Side-chain swaps in a nanobody against a Sel1 repeat protein

The target, a Sel1 repeat family protein from Chryseobacterium, or possibly one domain of it: MFSCRTDPKNKDRDEFDAALIKKSSDLQLSGEYEALIELNIEYLKKAAKMGYKEGIGLCYLNMAEVNVSAGNYEKALFFSIKQKKI

The starting nanobody: QVQLVESGGGLVQAGGSLRLSCAASGNLGILATMGWYRQTPGSQRELVATIVVVGGRVAGNTNYVDSVKGRFTISGDNAKNTVYLQMSSLKPEDTAVYYCNLVKKRGVLGPGENYWGQGTQVTVSS

Modelled complex:
Amino acid sequence: MFSCRTDPKNKDRDEFDAALIKKSSDLQLSGEYEALIELNIEYLKKAAKMGYKEGIGLCYLNMAEVNVSAGNYEKALFFSIKQKKI
Amino acid sequence: QVQLVESGGGLVQAGGSLRLSCAASGNLGILATMGWYRQTPGSQRELVATIVVVGGRVAGNTNYVDSVKGRFTISGDNAKNTVYLQMSSLKPEDTAVYYCNLVKKRGVLGPGENYWGQGTQVTVSS
Repeated sequence: MFSCRTDPKNKDRDEFDAALIKKSSDLQLSGEYEALIELNIEYLKKAAKMGYKEGIGLCYLNMAEVNVSAGNYEKALFFSIKQKKI
Repeated sequence: QVQLVESGGGLVQAGGSLRLSCAASGNLGILATMGWYRQTPGSQRELVATIVVVGGRVAGNTNYVDSVKGRFTISGDNAKNTVYLQMSSLKPEDTAVYYCNLVKKRGVLGPGENYWGQGTQVTVSS
């Protein structure tokens, strides 16, 4: 018997992921690193309200990578450590 | 490391259907894409379809090559780290080795690490 029960949270998480990935990619391509950080802080708050741990992890992962790109290696390390706790 | 195991290939008549499966194991990280590529002898691998994976969950953000839109559907099982390619209205031109691919990302901005399955043959006879 083959049955796949869809978790109702998955739609909200899919929308979160799609929006964050698209907007982050656009800002990365335009080199708008400050706006990229602000976006991921906004989405971190959204993920926390949703109880979406993997979304929190994605935000920390992105913030670590953007700080590497901007040369802010202390902040990059901080966010990398936060991501690993997820 | 990541391991990918395909199944579901075979011989089918034109107009028929097949479903390919790709089971992923290992550490997929927080962000990955999974998908299917295909290759015929003498050609480079061609992207067929992709789907985003976040925290091991197959998300709904999909992408397809034009030649399969409306005929092929990529999907996944959130509990199993498994993606599927449902192939319908198959044509002889779809004959190829189909490879599962996973790109493990370090974030939207970071480089990706590619992993490949062994491939599964799909042959569509007229």

The site was largely helical. It included an acidic pair, Asp14 and Asp17, near the loop residue Tyr52; a nonpolar stretch formed by Ile21, Leu58 and Leu61; and a mixed surface around Gln28, Asn62 and Glu65. The starting nanobody met the acidic pair with CDR2, the nonpolar stretch with CDR1 and the mixed surface with CDR3. Residues are numbered sequentially along each chain, without an antibody numbering scheme.

All structures and effects on binding were computed, and none was measured. Each variant was made from the best design so far and compared with it, and its swaps were dropped unless stated otherwise.

The first variant combined V52P in CDR2 with R106P in CDR3. The binder's Val52 had grazed the target's Ile21, and Arg106 had lain lightly against Leu61 and Glu65. Predicted affinity was far lower. No reliable bound arrangement emerged. Proline restricts the backbone and removes its amide hydrogen, so either swap may have distorted its loop.

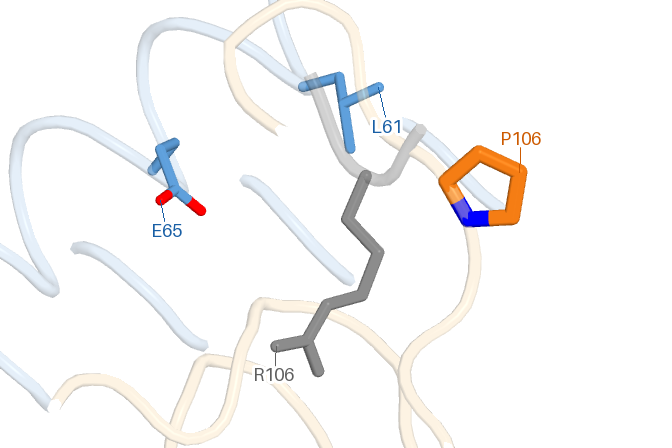
R106P beside Leu61 and Glu65, with the old side chain in gray, the new one in orange and target residues in blue. In every panel, a dashed line is a polar contact in that particular model; the discussion ignores those that don't recur across predictions.

A59E changed a CDR2 alanine that had just reached the target's Asp14 and Asp17. The swap was predicted to be highly damaging, and the nanobody could not be placed with confidence. A longer, negatively charged side chain next to these aspartates probably brought both crowding and repulsion.

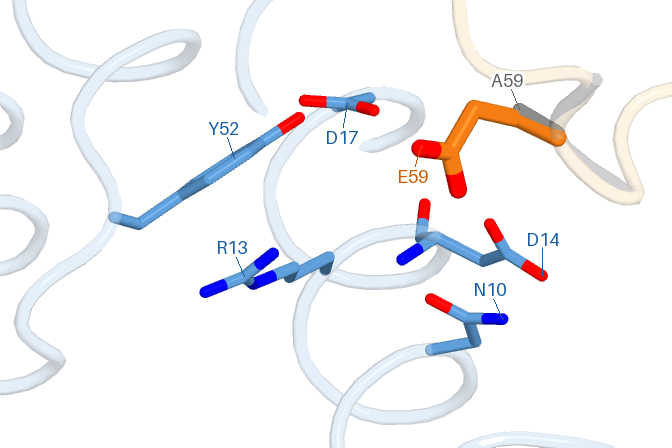
A59E laid onto the earlier pose, near the target's Arg13, Asp14 and Asp17.

K105L and L109N were tried together in CDR3, where Lys105 had brushed the target's Leu61 and Leu109 had packed against Gln28. This variant was a much poorer predicted binder, with no dependable pose. The loop had lost both a positive charge and a nonpolar contact, and either could have been responsible.

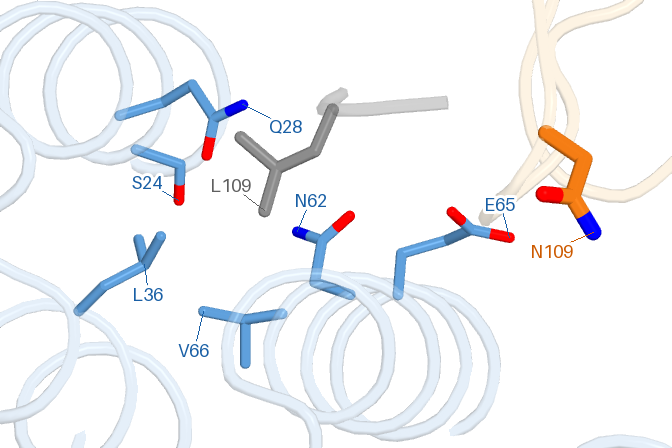
L109N laid onto the earlier pose, among the target's Gln28, Leu36 and Asn62.

V54H and R57I both altered CDR2. The binder's Val54 had rested on the target's Asp17, while Arg57 had packed against Arg13, formed salt bridges with Asp14 and Asp17, and hydrogen-bonded to Tyr52. Predicted affinity fell steeply, and the binding mode became uncertain. Isoleucine can make none of those polar bonds, which offers a likely explanation, although the histidine may have contributed.

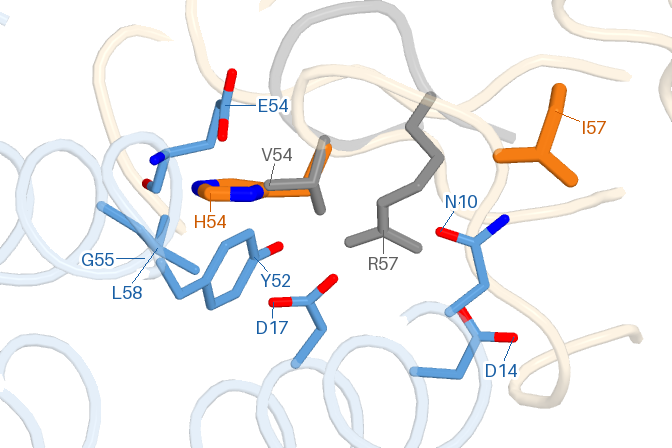
R57I and V54H laid onto the earlier pose, near the target's Asp14, Asp17, Tyr52 and Glu54.

L31Y replaced a CDR1 leucine that had packed on the target's Leu58. The variant was a better predicted binder and became the best design so far. Tyr31 touched Ile21 as well as Leu58, suggesting that the broad ring covered more of the nonpolar stretch. Elsewhere, the binder's Ile30 gained packing on Leu61, Arg106 on Glu65 and Leu109 on Ser24, while Val108 left Ser25.

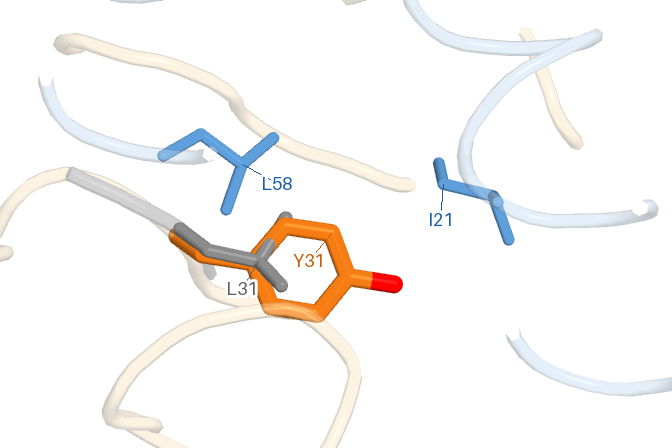
L31Y against the target's Ile21 and Leu58.

G110P changed a CDR3 glycine that had only skimmed the target's Glu65. In this background, the swap was predicted to be severely damaging. No trustworthy complex was obtained. So faint a contact could not explain the result, but proline may have disfavored the shape this version of the nanobody needed.

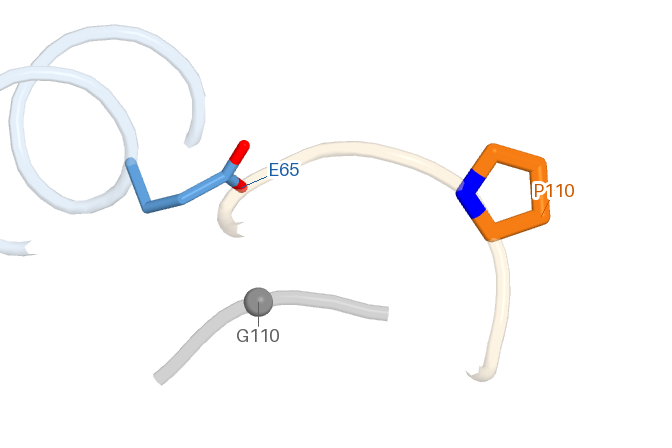
G110P laid onto the earlier pose, near the target's Glu65.

N114D introduced a negative charge at a CDR3 position with no lasting target contact. It was predicted to be tolerated, with essentially no change in affinity, and was not kept. Asp114 also stayed clear of the target, which probably explained the indifference, though the binder's Arg106 lost its packing on Glu65.

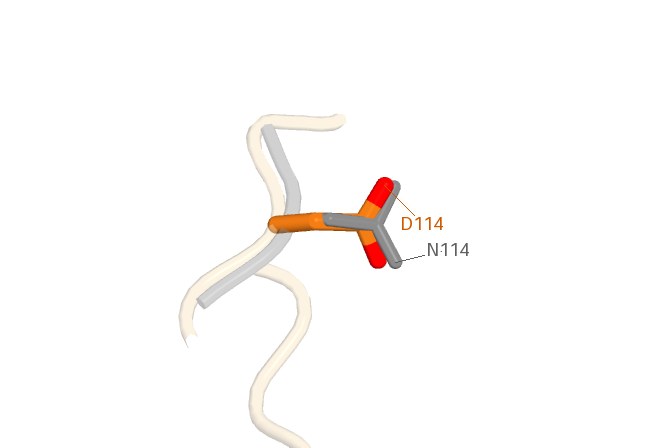
N114D, with no target residue close enough to be drawn.

V58M was paired with R106N. The binder's Val58 had grazed the target's Asp14, and Arg106 had both packed against Glu65 and formed a salt bridge with it. The pair gave a far poorer predicted binder that lacked a settled pose. Asparagine is short and neutral and could not have preserved that salt bridge, but an effect of the methionine could not be excluded.

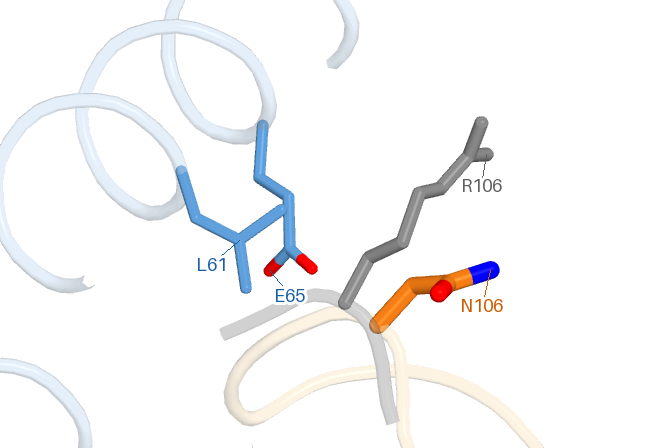
R106N beside the target's Leu61 and Glu65.

V58A and K105R shortened the binder's Val58, with its faint contact to the target's Asp14, and exchanged Lys105, by then without a steady partner, for another basic residue. Predicted affinity was higher, and both swaps were carried forward. Neither new side chain held a persistent contact. However, the binder's Gly60 gained a backbone hydrogen bond to Asp14, and its Asn61 a hydrogen bond to the backbone of that aspartate. The benefit may therefore have come indirectly, through better seating of the segment after CDR2, and could not be assigned to either swap.

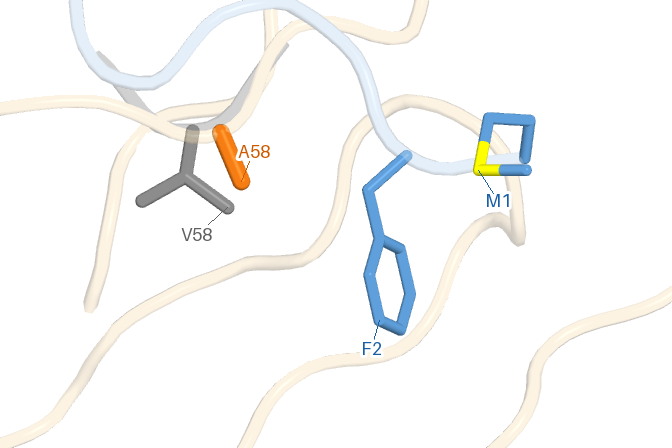
V58A with the target's Met1 and Phe2.

V52N and V54Y replaced CDR2 valines that had packed on the target's Ile21 and Asp17, respectively. Together they were predicted to be very damaging, and the model found no convincing placement. A polar amide would be a poor partner for Ile21, and a tyrosine might have been too bulky beside Asp17.

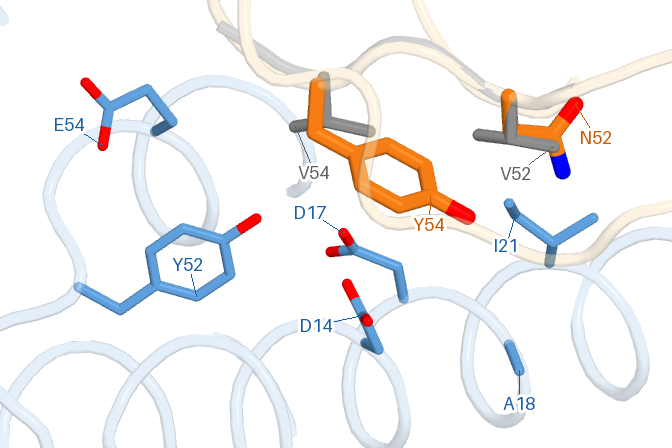
V54Y and V52N laid onto the earlier pose, near the target's Asp17, Ile21 and Glu54.

L109F changed the CDR3 leucine that now lay against the target's Ser24, Gln28, Leu36 and Asn62, with a backbone hydrogen bond to Gln28. The swap was predicted to be advantageous and joined the best design so far. Phe109 packed on Gln28, Tyr33, Leu36, Glu65, Val66 and Ser69, and neighboring Val108 picked up Ser25 and Gln28. The ring apparently filled a partly nonpolar recess between helices more fully than leucine had. The gain came despite the loss of the hydrogen bonds from the binder's residue 109 and Gly60, and of packing by its Val52 on Ile21 and its Asn61 on Ala18.

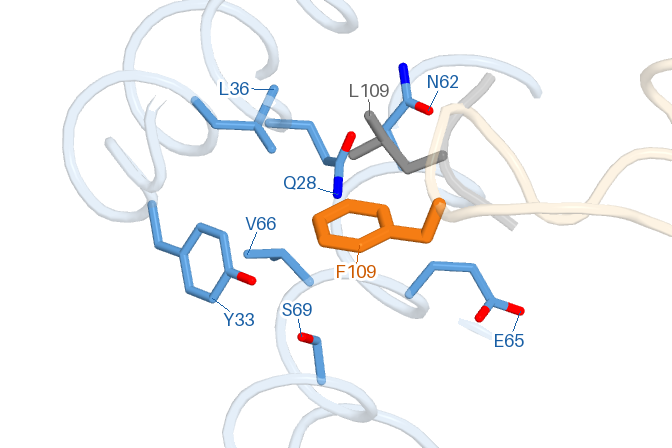
L109F among the target's Gln28, Tyr33, Leu36, Val66 and Ser69.

I30V came with the reversal F109L. The binder's Ile30 had touched the target's Glu54, Gly57, Leu61 and Gln83, and Phe109 had occupied the recess. Predicted affinity was much lower. Val30 reached only Leu58 and Leu61, Leu109 packed only on Gln28, and Val108 lost its own contact with Gln28. Losing the ring probably accounted for part of the decline, and shortening residue 30 may have added to it.

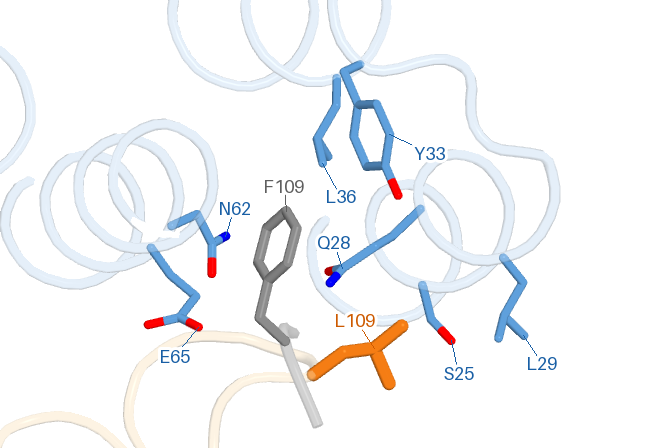
F109L near the target's Gln28, Tyr33 and Leu36.

G107V added a branched side chain where a CDR3 glycine had passed lightly over the target's Leu61, Asn62 and Glu65. The result was a far poorer predicted binder, whose position on the target was unresolved. The loop probably ran too close to the helix to admit a side chain, or needed backbone angles that favor glycine.

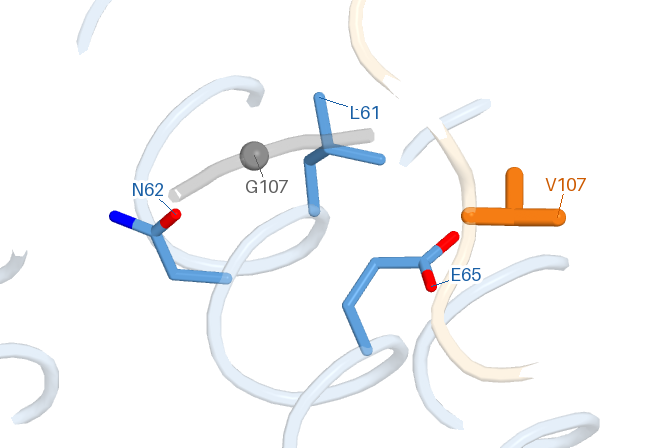
G107V laid onto the earlier pose, beside the target's Leu61, Asn62 and Glu65.

Y31F and R57F removed the hydroxyl from Tyr31, which had packed on the target's Ile21 and Leu58, and replaced the arginine bonded to Asp14, Asp17 and Tyr52. Predicted affinity dropped sharply, and no credible pose remained. Loss of the arginine's salt bridges seemed the likelier cause, as with R57I, but neither swap was tested alone.

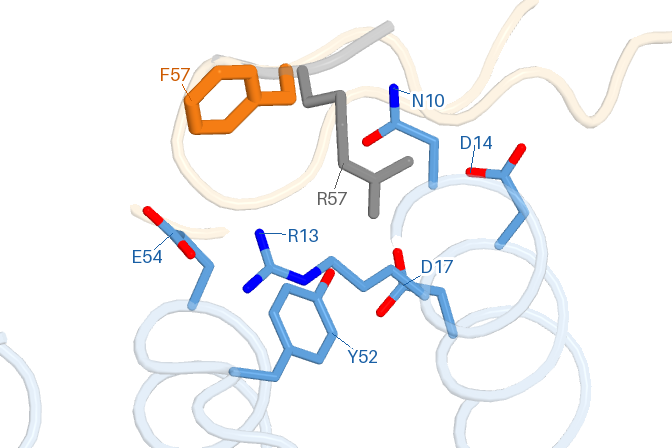
R57F laid onto the earlier pose, near the target's Asp14, Asp17 and Tyr52.

Y31W and F109G enlarged the ring on the target's Ile21 and Leu58 and deleted the one in the recess by Tyr33 and Leu36. This variant was a poorer predicted binder. Trp31 kept the same partners, whereas Gly109 merely brushed Gln28 and Glu65. The binder's Ile30 gained packing on Ile86 and its Asn61 on Ala18, while Arg106 lost packing on Glu65. The emptied recess was the probable cost, although the contacts did not explain why the decline was milder than with I30V and F109L.

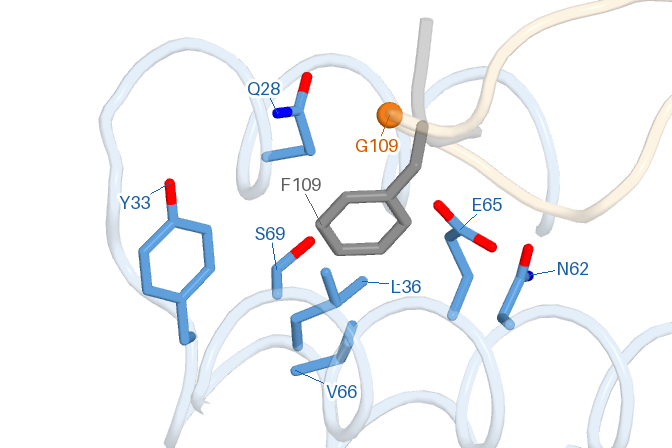
F109G at the surface formed by the target's Gln28, Tyr33, Leu36 and Val66.

A59V enlarged the CDR2 alanine that had been in slight contact with the target's Asp14. It was predicted to be strongly damaging. Val59 packed on Asp17 and Ala18, so added contact did not mean a better fit. Since neutral valine and charged glutamate had both fared badly here, limited room was a plausible common cause.

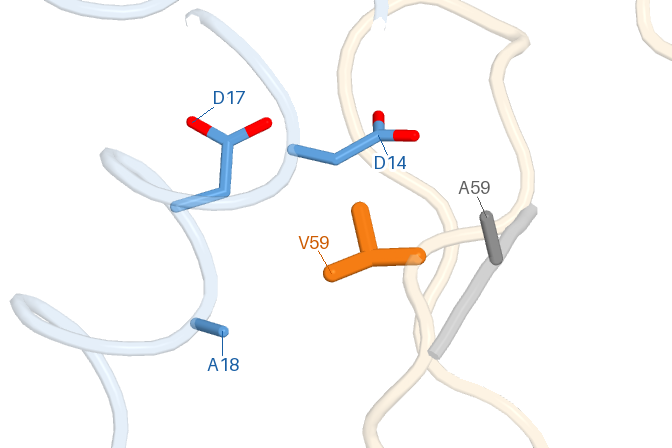
A59V near the target's Asp14, Asp17 and Ala18, with the old binder laid onto the new pose.

R106L replaced the CDR3 arginine that had packed along the target's Glu65. Predicted affinity was far lower. Leu106 made only glancing contact with Leu61 and Glu65. The binder's Val108 shifted from Ser25 and Gln28 to Ile21, and Ile30 lost Leu61. This single swap suggested that a long, basic side chain facing Glu65 helped position the whole loop, consistent with the proline and asparagine variants.

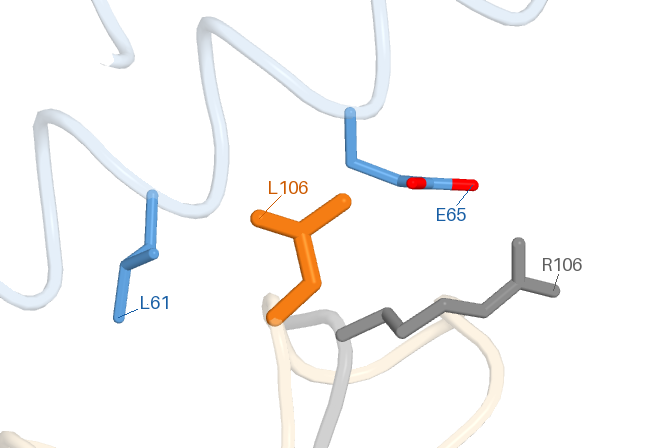
R106L beside the target's Leu61 and Glu65.

G107S and F109I changed the glycine skirting the target's Leu61, Asn62 and Glu65, and the phenylalanine in the recess. The combination was a much poorer predicted binder. Ser107 packed on Glu65, while Ile109 lay on Ser25, Gln28 and Leu29, away from Tyr33 and Val66. The binder's Tyr31 gained Leu61 and Val108 gained Ile21, but Val108 lost Gln28 and its backbone hydrogen bond to Asn62, and Arg106 lost packing on Glu65. CDR3 appeared to have slipped, through either swap or both.

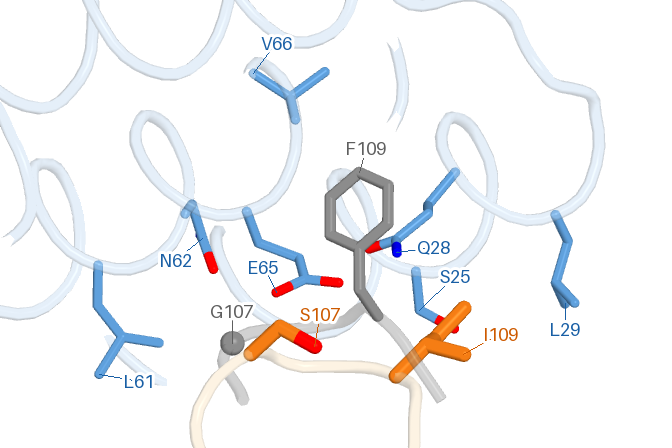
F109I and G107S near the target's Ser25, Gln28, Leu29 and Glu65.

V54I was combined with G110P. The binder's Val54 had packed on the target's Asp17, Glu54 and Leu58, and Gly110 had by then no regular partner. The pair was predicted to be advantageous, and both swaps were kept. Ile54 retained Asp17 and Glu54, and Pro110 lightly touched Gln28. The binder's Gly60 regained its backbone hydrogen bond to Asp14, and its Asn61 packed on that residue. G110P had been predicted to be severely damaging earlier, so its effect seemed to depend on context. With Phe109 beside it, proline may have suited the loop, or Ile54 may have supplied the gain.

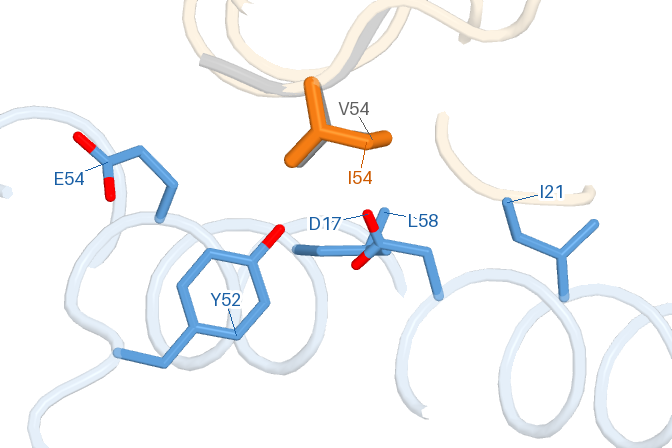
V54I near the target's Asp17, Glu54 and Leu58.

That variant was the best overall. Carrying L31Y, V54I, V58A, K105R, L109F and G110P, it was a far better predicted binder than the starting nanobody, with a confidently modelled interface.

Its sequence: QVQLVESGGGLVQAGGSLRLSCAASGNLGIYATMGWYRQTPGSQRELVATIVVIGGRAAGNTNYVDSVKGRFTISGDNAKNTVYLQMSSLKPEDTAVYYCNLVKRRGVFPPGENYWGQGTQVTVSS

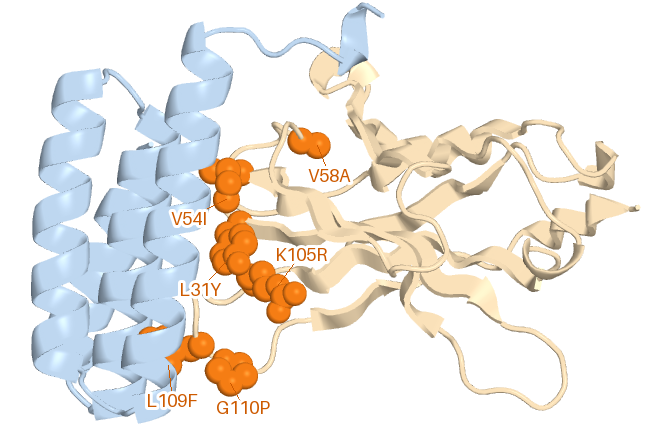
The final complex, with the target in pale blue, the binder in pale orange and the side chains that differ from the start as orange spheres.

The predictions favored a binder with aromatic rings on the target's nonpolar patches and arginines at its acidic ones. Tyrosine at binder position 31 covered Ile21 and Leu58, supported by Ile30, and phenylalanine at 109 filled the recess by Tyr33, Leu36 and Val66. The binder's Arg106 paired with Glu65, and its Arg57 with Asp14 and Asp17, although Arg57 was never changed alone. Aliphatic residues suited position 54, against Asp17, and position 108, whose backbone bonded to Asn62. The binder's Gly60 and Asn61 added hydrogen bonds at Asp14.

The predictions argued against neutral replacements for those arginines, smaller side chains at 109, and anything larger than alanine at 59 or glycine at 107, positions where a light contact probably signified a tight fit. Variants with a ring at 54 or without valine at 52 also fared badly, though only paired swaps tested them. Proline at 110 was favored only in the company of the other retained swaps.